# Side-chain replacements in an antibody designed against a Mut7-C protein

The target is a ubiquitin Mut7-C domain-containing protein from Anaerolineae.

Target sequence: MVEVRVFGALWEHLEPRLELDLERCDVSVADLIARLGIDPAEVGIVTVDGRQSNFDKFVPASCRVCIFPLMSGG

Starting antibody Fv, with heavy chain (HC) and light chain (LC) each numbered sequentially: VH: QVQLVQSGAEVKKPGASVKVSCKASGYTFTDYGMHWVRQAPGQGLEWMGRIDSDDGETKYAPRLQDRVTMTRDTSTSTVYMELSSLRSEDTAVYYCARLDPYEPAYWGQGTTVTVSS VL: DVVMTQSPLSLPVTLGQPASISCKSSQSLEDDYIPILLNWFQQRPGQSPRRLIYWASTLDSGVPDRFSGSGSGTDFTLKISRVEAEDVGVYYCMQRLHVPPTFGQGTRLEIK

Co-folded model of the target and the binder:
Amino acid sequence: MVEVRVFGALWEHLEPRLELDLERCDVSVADLIARLGIDPAEVGIVTVDGRQSNFDKFVPASCRVCIFPLMSGG
Amino acid sequence: QVQLVQSGAEVKKPGASVKVSCKASGYTFTDYGMHWVRQAPGQGLEWMGRIDSDDGETKYAPRLQDRVTMTRDTSTSTVYMELSSLRSEDTAVYYCARLDPYEPAYWGQGTTVTVSS
Amino acid sequence: DVVMTQSPLSLPVTLGQPASISCKSSQSLEDDYIPILLNWFQQRPGQSPRRLIYWASTLDSGVPDRFSGSGSGTDFTLKISRVEAEDVGVYYCMQRLHVPPTFGQGTRLEIK
């Protein structure tokens, strides 16, 4: 299971926490961002198990993905 | 501008190995992964695997997993694909490609590998 | 492996007329949590492939809007609204939902 957490005021209308089954997939961070309806231009940092990740990075079948906006906390 | 430049054509005998290089320029190498796709003469495309350039993590097509190794050298911005125990059916053009969904896709020019006895 | 079946395999088209290429997958490409991971590529004679469409219907940067993609489940379609001379080549669909990613056998588009 992949846990996805979305942070920031721009995305308050999204579910802040999702659990996804990605076991059979070759899925990138970009695929998740698109599925969530997040504009990639608004993304500051994505982490996978606490490590900063690029958009085309593989998402492991069991991990935590955190998505942070460009202007966090500000 | 983004460029992917591959090493030159190779002729090999069955049982040998081949290592094809793909040198990237025009972008931050560690920000993107690299895919390898091959095309046998007169045939379609076959995905071989991919490598993340930042940490070297790989995923290979299961049919090729025992024979393919992908590596990268961040100091030269180069990705390598090595295929061992070559057979005549490995004769193909081998392509590297950067296939990011949000940015344009780029392909190397292809490297012809011929395996013949 | 998921088998991707294209039809037709050969597609002669009159210049300026529409073209349509079908791609069927042996397994559904639908998933509750990820977009449809279906790409279309064009390969002109003697050239490297070029991505046209990703996520089934999203046009890649720099690709003319006369190209479009659609479909769901197991059935996908690439359309060209008005075929131009530079559209000659082989078109491939590719799925990447199921490991390993697999391509269709290709559709050769020719001007008649």

All structures and binding outcomes here are predictions, with no experimental measurements behind them.

## 1. LC Pro101His

LC Pro101, in CDR-L3, makes no lasting contact with the target. Does a histidine here gain or lose affinity?

Result: It gains a great deal of predicted affinity over the start and becomes the current lead.

LC His101 hydrogen-bonds to target Asp26, while CDR-L1 picks up contacts with target Leu18 and Leu22 and some HC contacts fall away. Unlike proline, histidine can donate a hydrogen bond to a carboxylate, which probably drives the gain.

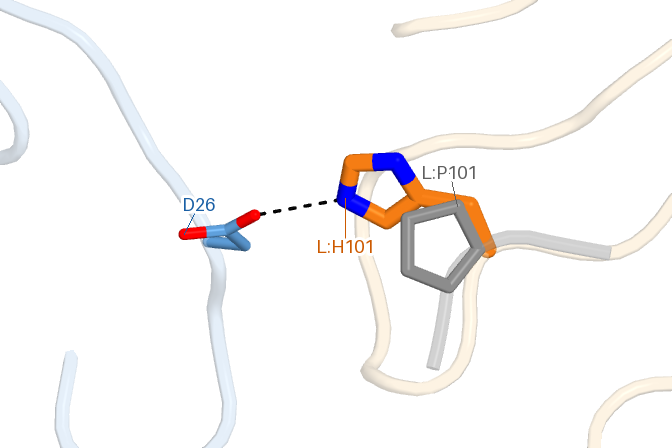
LC Pro101His beside target Asp26, with the old side chain gray, the new one orange and the target's residues blue. Throughout, dashed lines are the polar contacts of just the one model drawn; only those that persist from model to model count as bonds in the text.

## 2. LC Tyr33Asn

LC Tyr33, in CDR-L1, lies against target Leu18 and Leu20. Is the asparagine variant a better binder, a worse binder, or equivalent?

Result: Equivalent, as modelled. The current lead stays.

Asparagine still touches target Leu20 but misses Leu18, and LC Ile34 leaves target Leu22. These hydrophobic contacts apparently contribute little.

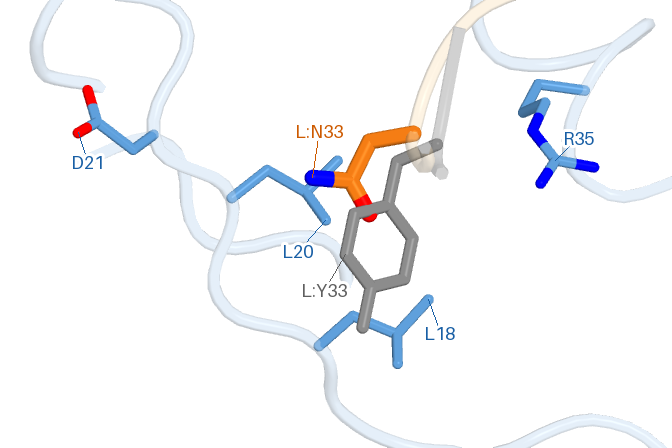
LC Tyr33Asn with target Leu18, Leu20, Asp21 and Arg35.

## 3. HC Tyr102Met

HC Tyr102, in CDR-H3, rests on target Ala30, Pro40 and Phe55. How does methionine fare against the current lead?

Result: It fares worse in the prediction, so tyrosine stays.

Methionine reaches target Ala30 and Pro40 but not Phe55, and neighboring HC Pro101 loses touch with target Ala30. A flexible chain may fit this patch less well than a flat ring.

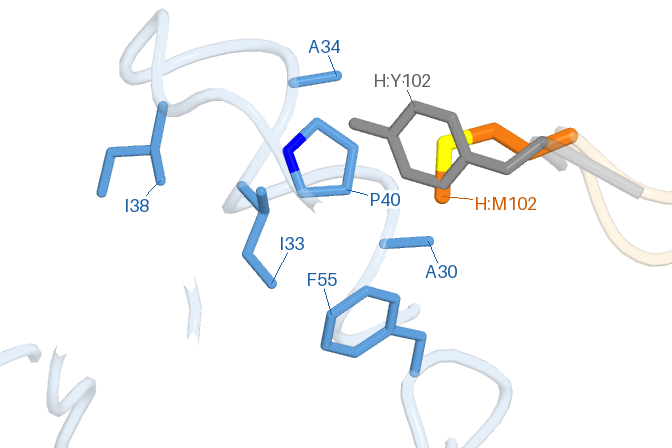
HC Tyr102Met among target Ala30, Pro40, Phe55 and their neighbors.

## 4. HC Arg50Trp

In the current lead, HC Arg50 of CDR-H2 forms a salt bridge with target Asp26 and leans on target Phe58. Would tryptophan hold the target more firmly?

Result: No, far less firmly by prediction. Arginine stays.

Tryptophan keeps the Phe58 contact but cannot pair with a negative charge. HC Lys59 forms its own salt bridge to target Asp26 without rescuing the variant. The loss of arginine's charge, perhaps compounded by the bulky ring, is the likely cause.

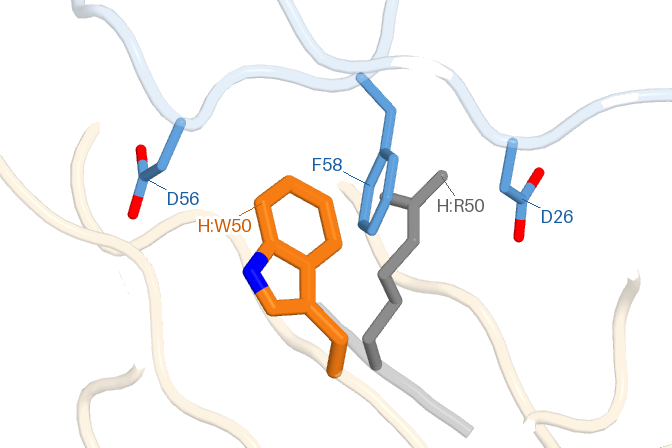
HC Arg50Trp with target Asp26, Asp56 and Phe58.

## 5. HC Asp100Ala

HC Asp100, in CDR-H3, sits against target Asp56, which carries the same charge. What does alanine do to affinity?

Result: It raises predicted affinity, and the replacement joins the current lead.

Alanine still touches target Asp56, and HC Tyr32 now does too, although the HC Thr30 backbone loses its hydrogen bond to target Asn54. A small neutral side chain probably helps by removing the repulsion between carboxylates while preserving contact.

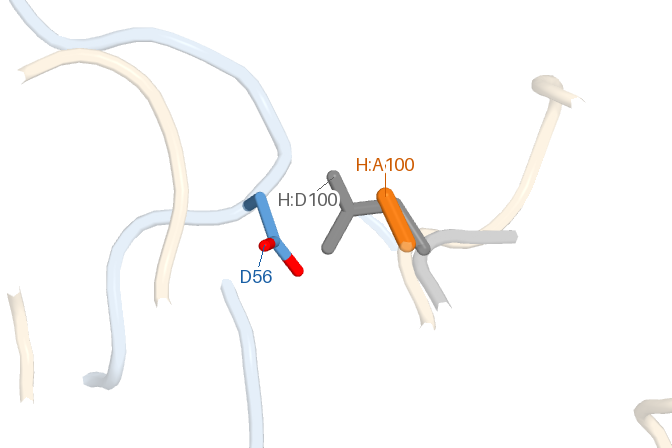
HC Asp100Ala beside target Asp56.

## 6. HC Tyr102Asn

HC Tyr102 still covers target Ala30, Pro40 and Phe55. Does the asparagine variant gain or lose affinity?

Result: Neither; computed affinity is about the same, and tyrosine is kept.

Asparagine only grazes target Pro40, while the HC Thr30 backbone regains its bond to target Asn54. The contacts do not explain why this is tolerated when methionine, which retains more packing, is not.

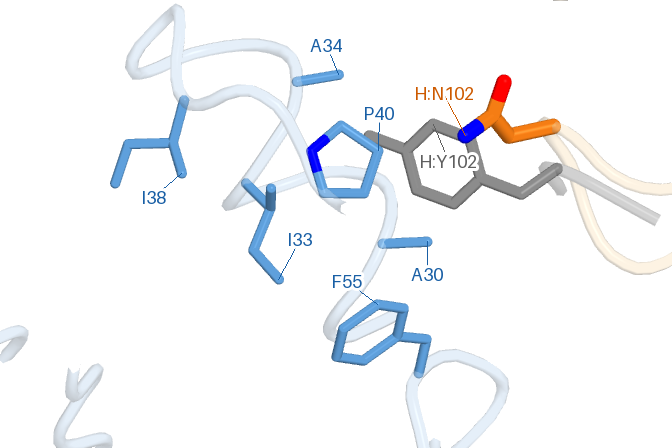
HC Tyr102Asn at the target patch around Ala30, Pro40 and Phe55.

## 7. HC Arg50Phe

HC Arg50 pairs with target Asp26 and contacts target Phe58. Does phenylalanine make a better binder, a worse one, or an equivalent?

Result: A worse binder, as predicted, and it is set aside.

The ring meets target Phe58, but the Asp26 salt bridge is gone. Nearby, HC Glu57 replaces HC Asp52 as a partner for target Lys57. As with tryptophan, aromatic packing seems unable to stand in for the positive charge.

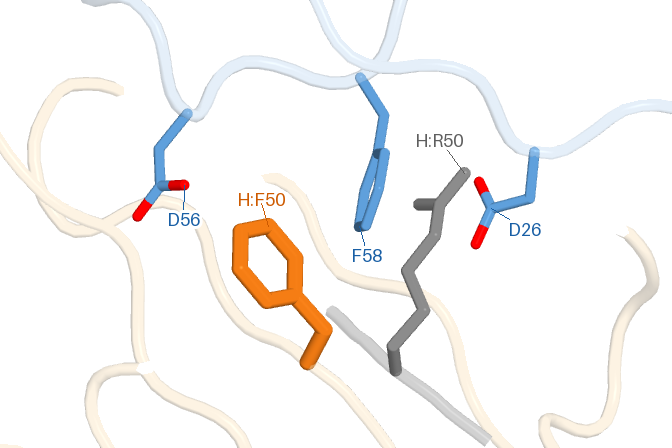
HC Arg50Phe with target Asp26, Asp56 and Phe58.

## 8. LC Leu37Val

LC Leu37, in CDR-L1, presses against target Asp31. How does valine fare by comparison?

Result: About equally in the model. Leucine stays.

The shorter valine scarcely reaches target Asp31. Elsewhere, CDR-H1 gains backbone hydrogen bonds to target Asn54. Either the leucine contact is worth little or such adjustments offset its weakening.

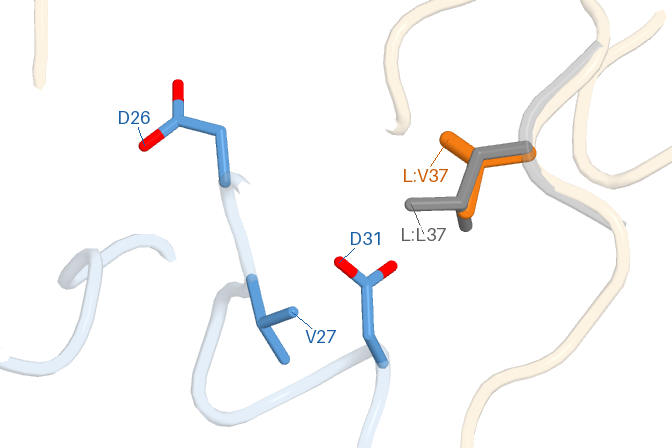
LC Leu37Val with target Asp26, Val27 and Asp31.

## 9. LC Leu97Ser

LC Leu97, in CDR-L3, touches target Cys25, and its backbone hydrogen-bonds to that of target Asp26. Would serine give a firmer hold?

Result: No, the expected hold is about as firm as before. The current lead stands.

Serine merely brushes target Arg24 and Cys25, while HC Asp52 gains a hydrogen bond to the backbone of target Phe58. A large hydrophobic side chain appears dispensable here.

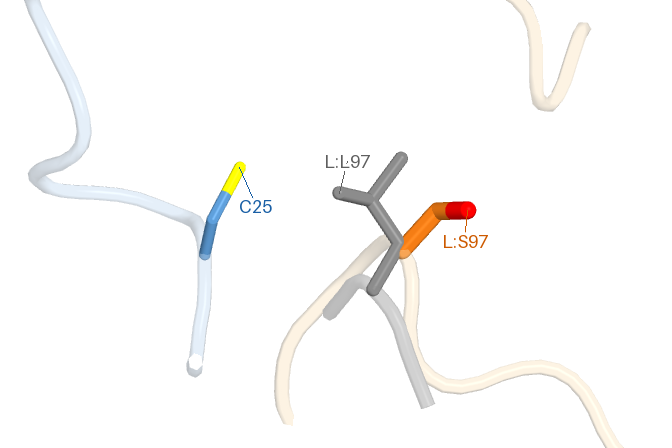
LC Leu97Ser beside target Cys25.

## 10. HC Asp54Trp

HC Asp54, in CDR-H2, forms a salt bridge with target Lys57. What does tryptophan do to affinity?

Result: It leaves predicted affinity essentially unchanged and is not carried forward.

Tryptophan lies against target Arg51 and Lys57. Aromatic rings sit well along long, positively charged side chains, so this packing may repay the lost salt bridge.

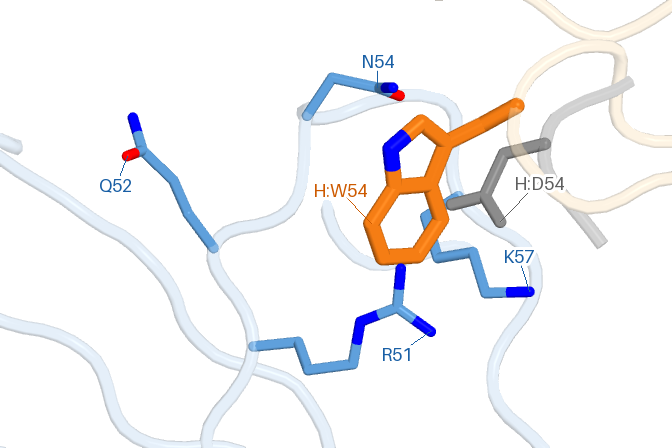
HC Asp54Trp with target Arg51, Gln52, Asn54 and Lys57.

## 11. LC Tyr33Arg

LC Tyr33 contacts target Leu18 and Leu20. Does an arginine in its place gain or lose affinity?

Result: Neither; modelled affinity is about level, and tyrosine remains.

Like asparagine, arginine keeps target Leu20 and gives up Leu18. With aromatic, small polar and charged residues performing alike, this position seems to make few chemical demands.

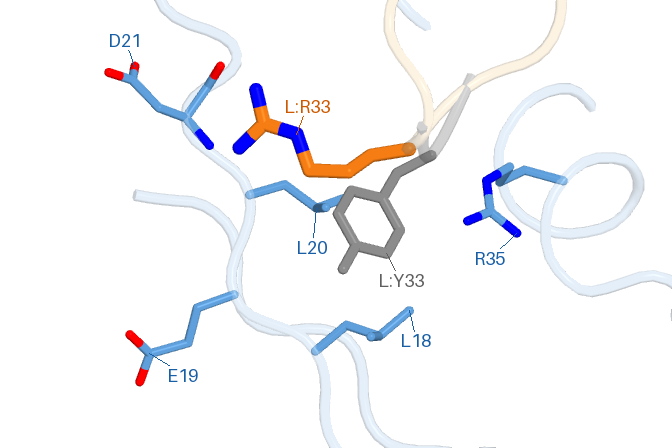
LC Tyr33Arg with target Leu18, Glu19, Leu20, Asp21 and Arg35.

## 12. HC Gly33His

HC Gly33, in CDR-H1, hydrogen-bonds to target Asp56 through its backbone. Is the histidine variant better, worse, or equivalent?

Result: It is predicted to be a far worse binder and is dropped.

Histidine keeps the backbone bond and adds contact with target Phe58, while target Asp56 now touches HC Pro101 instead of HC Ala100. The contacts alone do not explain so large a loss, but the ring may be too big for the space.

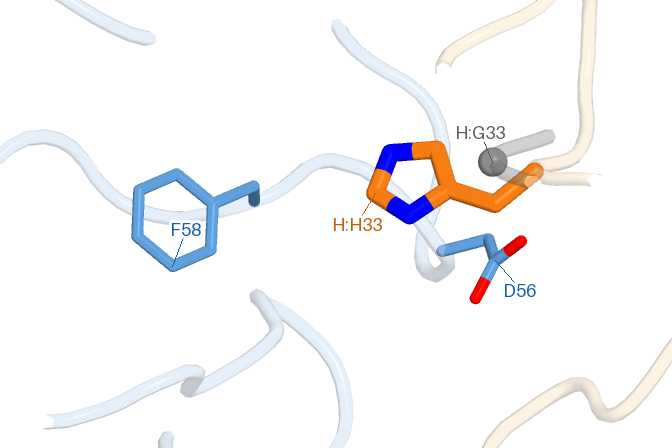
HC Gly33His with target Asp56 and Phe58.

## 13. HC Gly33Thr

HC Gly33 offers target Asp56 only its backbone. How does threonine fare against the current lead?

Result: It fares better in the prediction and becomes part of the current lead.

Threonine preserves that bond, adds a hydrogen bond to the backbone of target Asp56, and touches target Phe58. HC His35 also meets Phe58, and the HC Asp31 backbone bonds to target Asn54. Threonine probably supplies a useful hydroxyl and methyl group while being compact enough to fit where histidine does not.

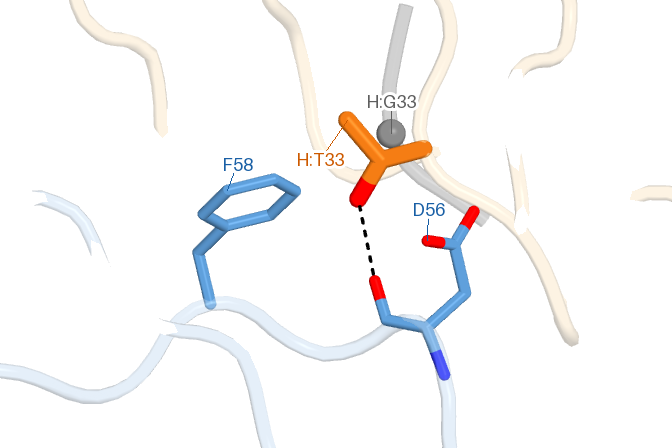
HC Gly33Thr with target Asp56 and Phe58.

## 14. HC Arg50Ile

HC Arg50 still engages target Asp26 and Phe58. With isoleucine here, would the antibody hold on more firmly?

Result: No, the computed hold is far weaker. Arginine is retained.

Isoleucine touches target Phe58 but forms no salt bridge, and HC Thr33 loses its bond to the backbone of target Asp56. Tryptophan, phenylalanine and isoleucine all keep Phe58 and all fall short, which points to the pairing with Asp26 as arginine's main contribution.

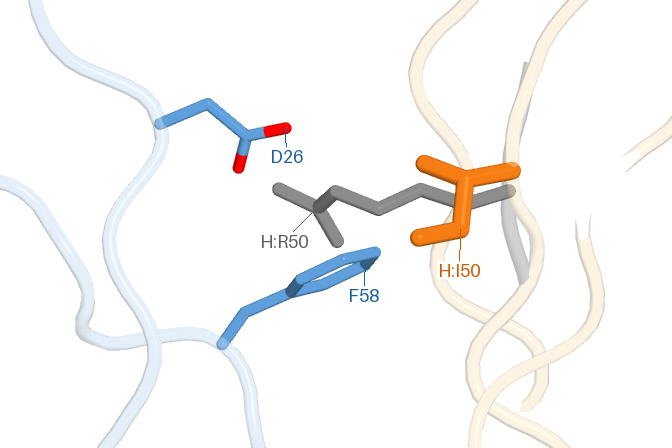
HC Arg50Ile with target Asp26 and Phe58.

## 15. HC Tyr102Val

HC Tyr102 spans target Ala30, Pro40 and Phe55. What does valine do to affinity?

Result: It lowers predicted affinity sharply, so tyrosine stays.

Valine makes only glancing contact with target Ala30. Target Asp56 also loses its contact with HC Ala100 and the bond from its backbone to HC Thr33. Lost tyrosine packing cannot be the whole reason, since asparagine sheds it too. Valine's branching next to the backbone may distort the loop, though the lead has also changed between these tests.

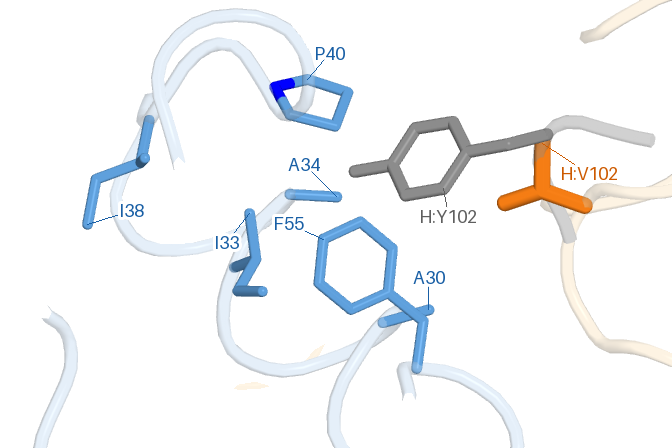
HC Tyr102Val among target Ala30, Pro40, Phe55 and their neighbors.

## 16. HC Asp55Thr

HC Asp55, in CDR-H2, forms a salt bridge with target Lys57. Does the threonine variant gain or lose affinity?

Result: It loses predicted affinity and is not kept.

Threonine finds no stable partner on the target, and a new bond from the HC Thr30 backbone to target Lys57 does not make up the difference. The negative charge seems to matter here.

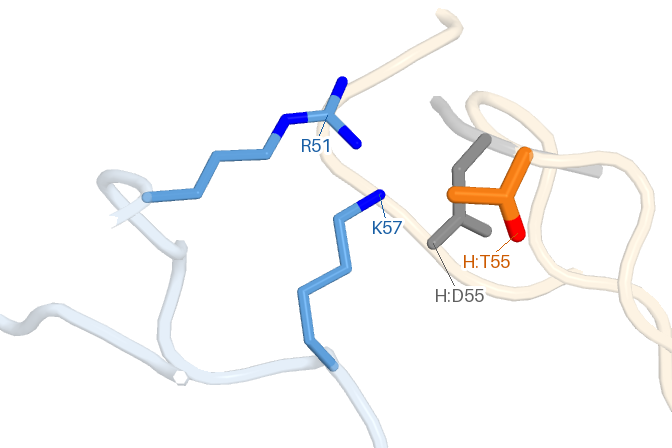
HC Asp55Thr with target Arg51 and Lys57.

## 17. HC Asp31Asn

HC Asp31, in CDR-H1, touches target Asn54 and hydrogen-bonds to it through the antibody backbone. Is asparagine better, worse, or equivalent?

Result: Equivalent in predicted binding. Aspartate stays.

Asparagine keeps the contact and bonds to target Asn54 through its side chain instead. The old and new residues are similar in shape, and their partner is neutral, so the charge is probably unnecessary.

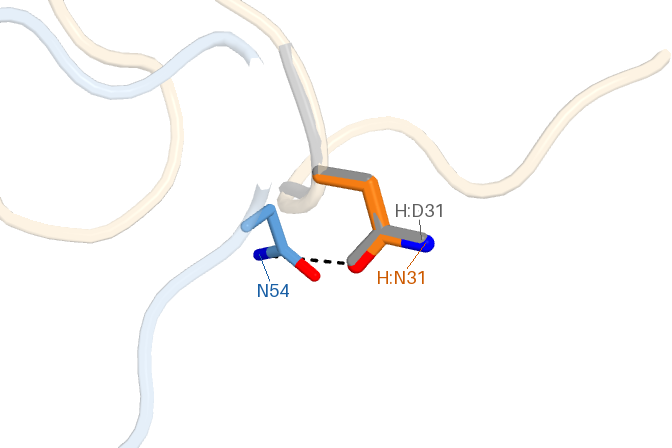
HC Asp31Asn beside target Asn54.

## The final design and what the target wants

The best design carries LC Pro101His, HC Asp100Ala and HC Gly33Thr. It is predicted to bind far better than the start, and its interface is modelled with confidence.

Final sequence: VH: QVQLVQSGAEVKKPGASVKVSCKASGYTFTDYTMHWVRQAPGQGLEWMGRIDSDDGETKYAPRLQDRVTMTRDTSTSTVYMELSSLRSEDTAVYYCARLAPYEPAYWGQGTTVTVSS VL: DVVMTQSPLSLPVTLGQPASISCKSSQSLEDDYIPILLNWFQQRPGQSPRRLIYWASTLDSGVPDRFSGSGSGTDFTLKISRVEAEDVGVYYCMQRLHVPHTFGQGTRLEIK

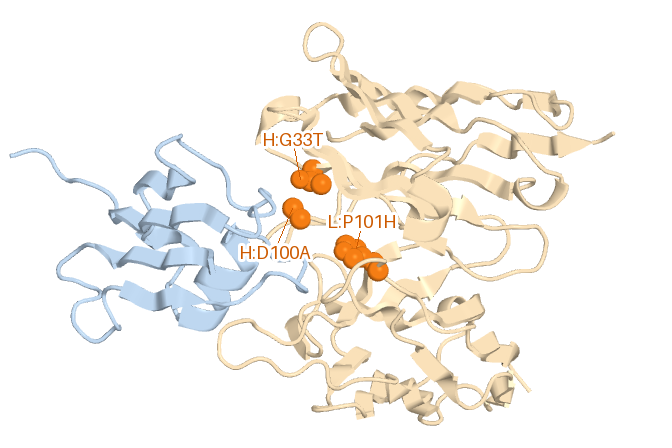
The whole final complex, with the target pale blue, the antibody pale orange and the side chains that differ from the start as orange spheres.

The predictions favor a binder that suits the target's acidic residues Asp26 and Asp56. For Asp26, that means a positively charged arginine at HC 50 and a hydrogen-bonding histidine at LC 101. For Asp56, it means a small neutral residue at HC 100 and a compact, hydroxyl-bearing threonine at HC 33, which also reaches target Phe58. They further favor aspartate at HC 55, facing target Lys57, and tyrosine at HC 102 over target Ala30, Pro40 and Phe55, although asparagine does about as well there.

LC 33, LC 37, LC 97, HC 31 and HC 54 tolerate the replacements tried. The modelled choices to avoid are an uncharged hydrophobic residue at HC 50, a bulky ring at HC 33, an acid at HC 100, loss of the acid at HC 55, and methionine or especially valine at HC 102.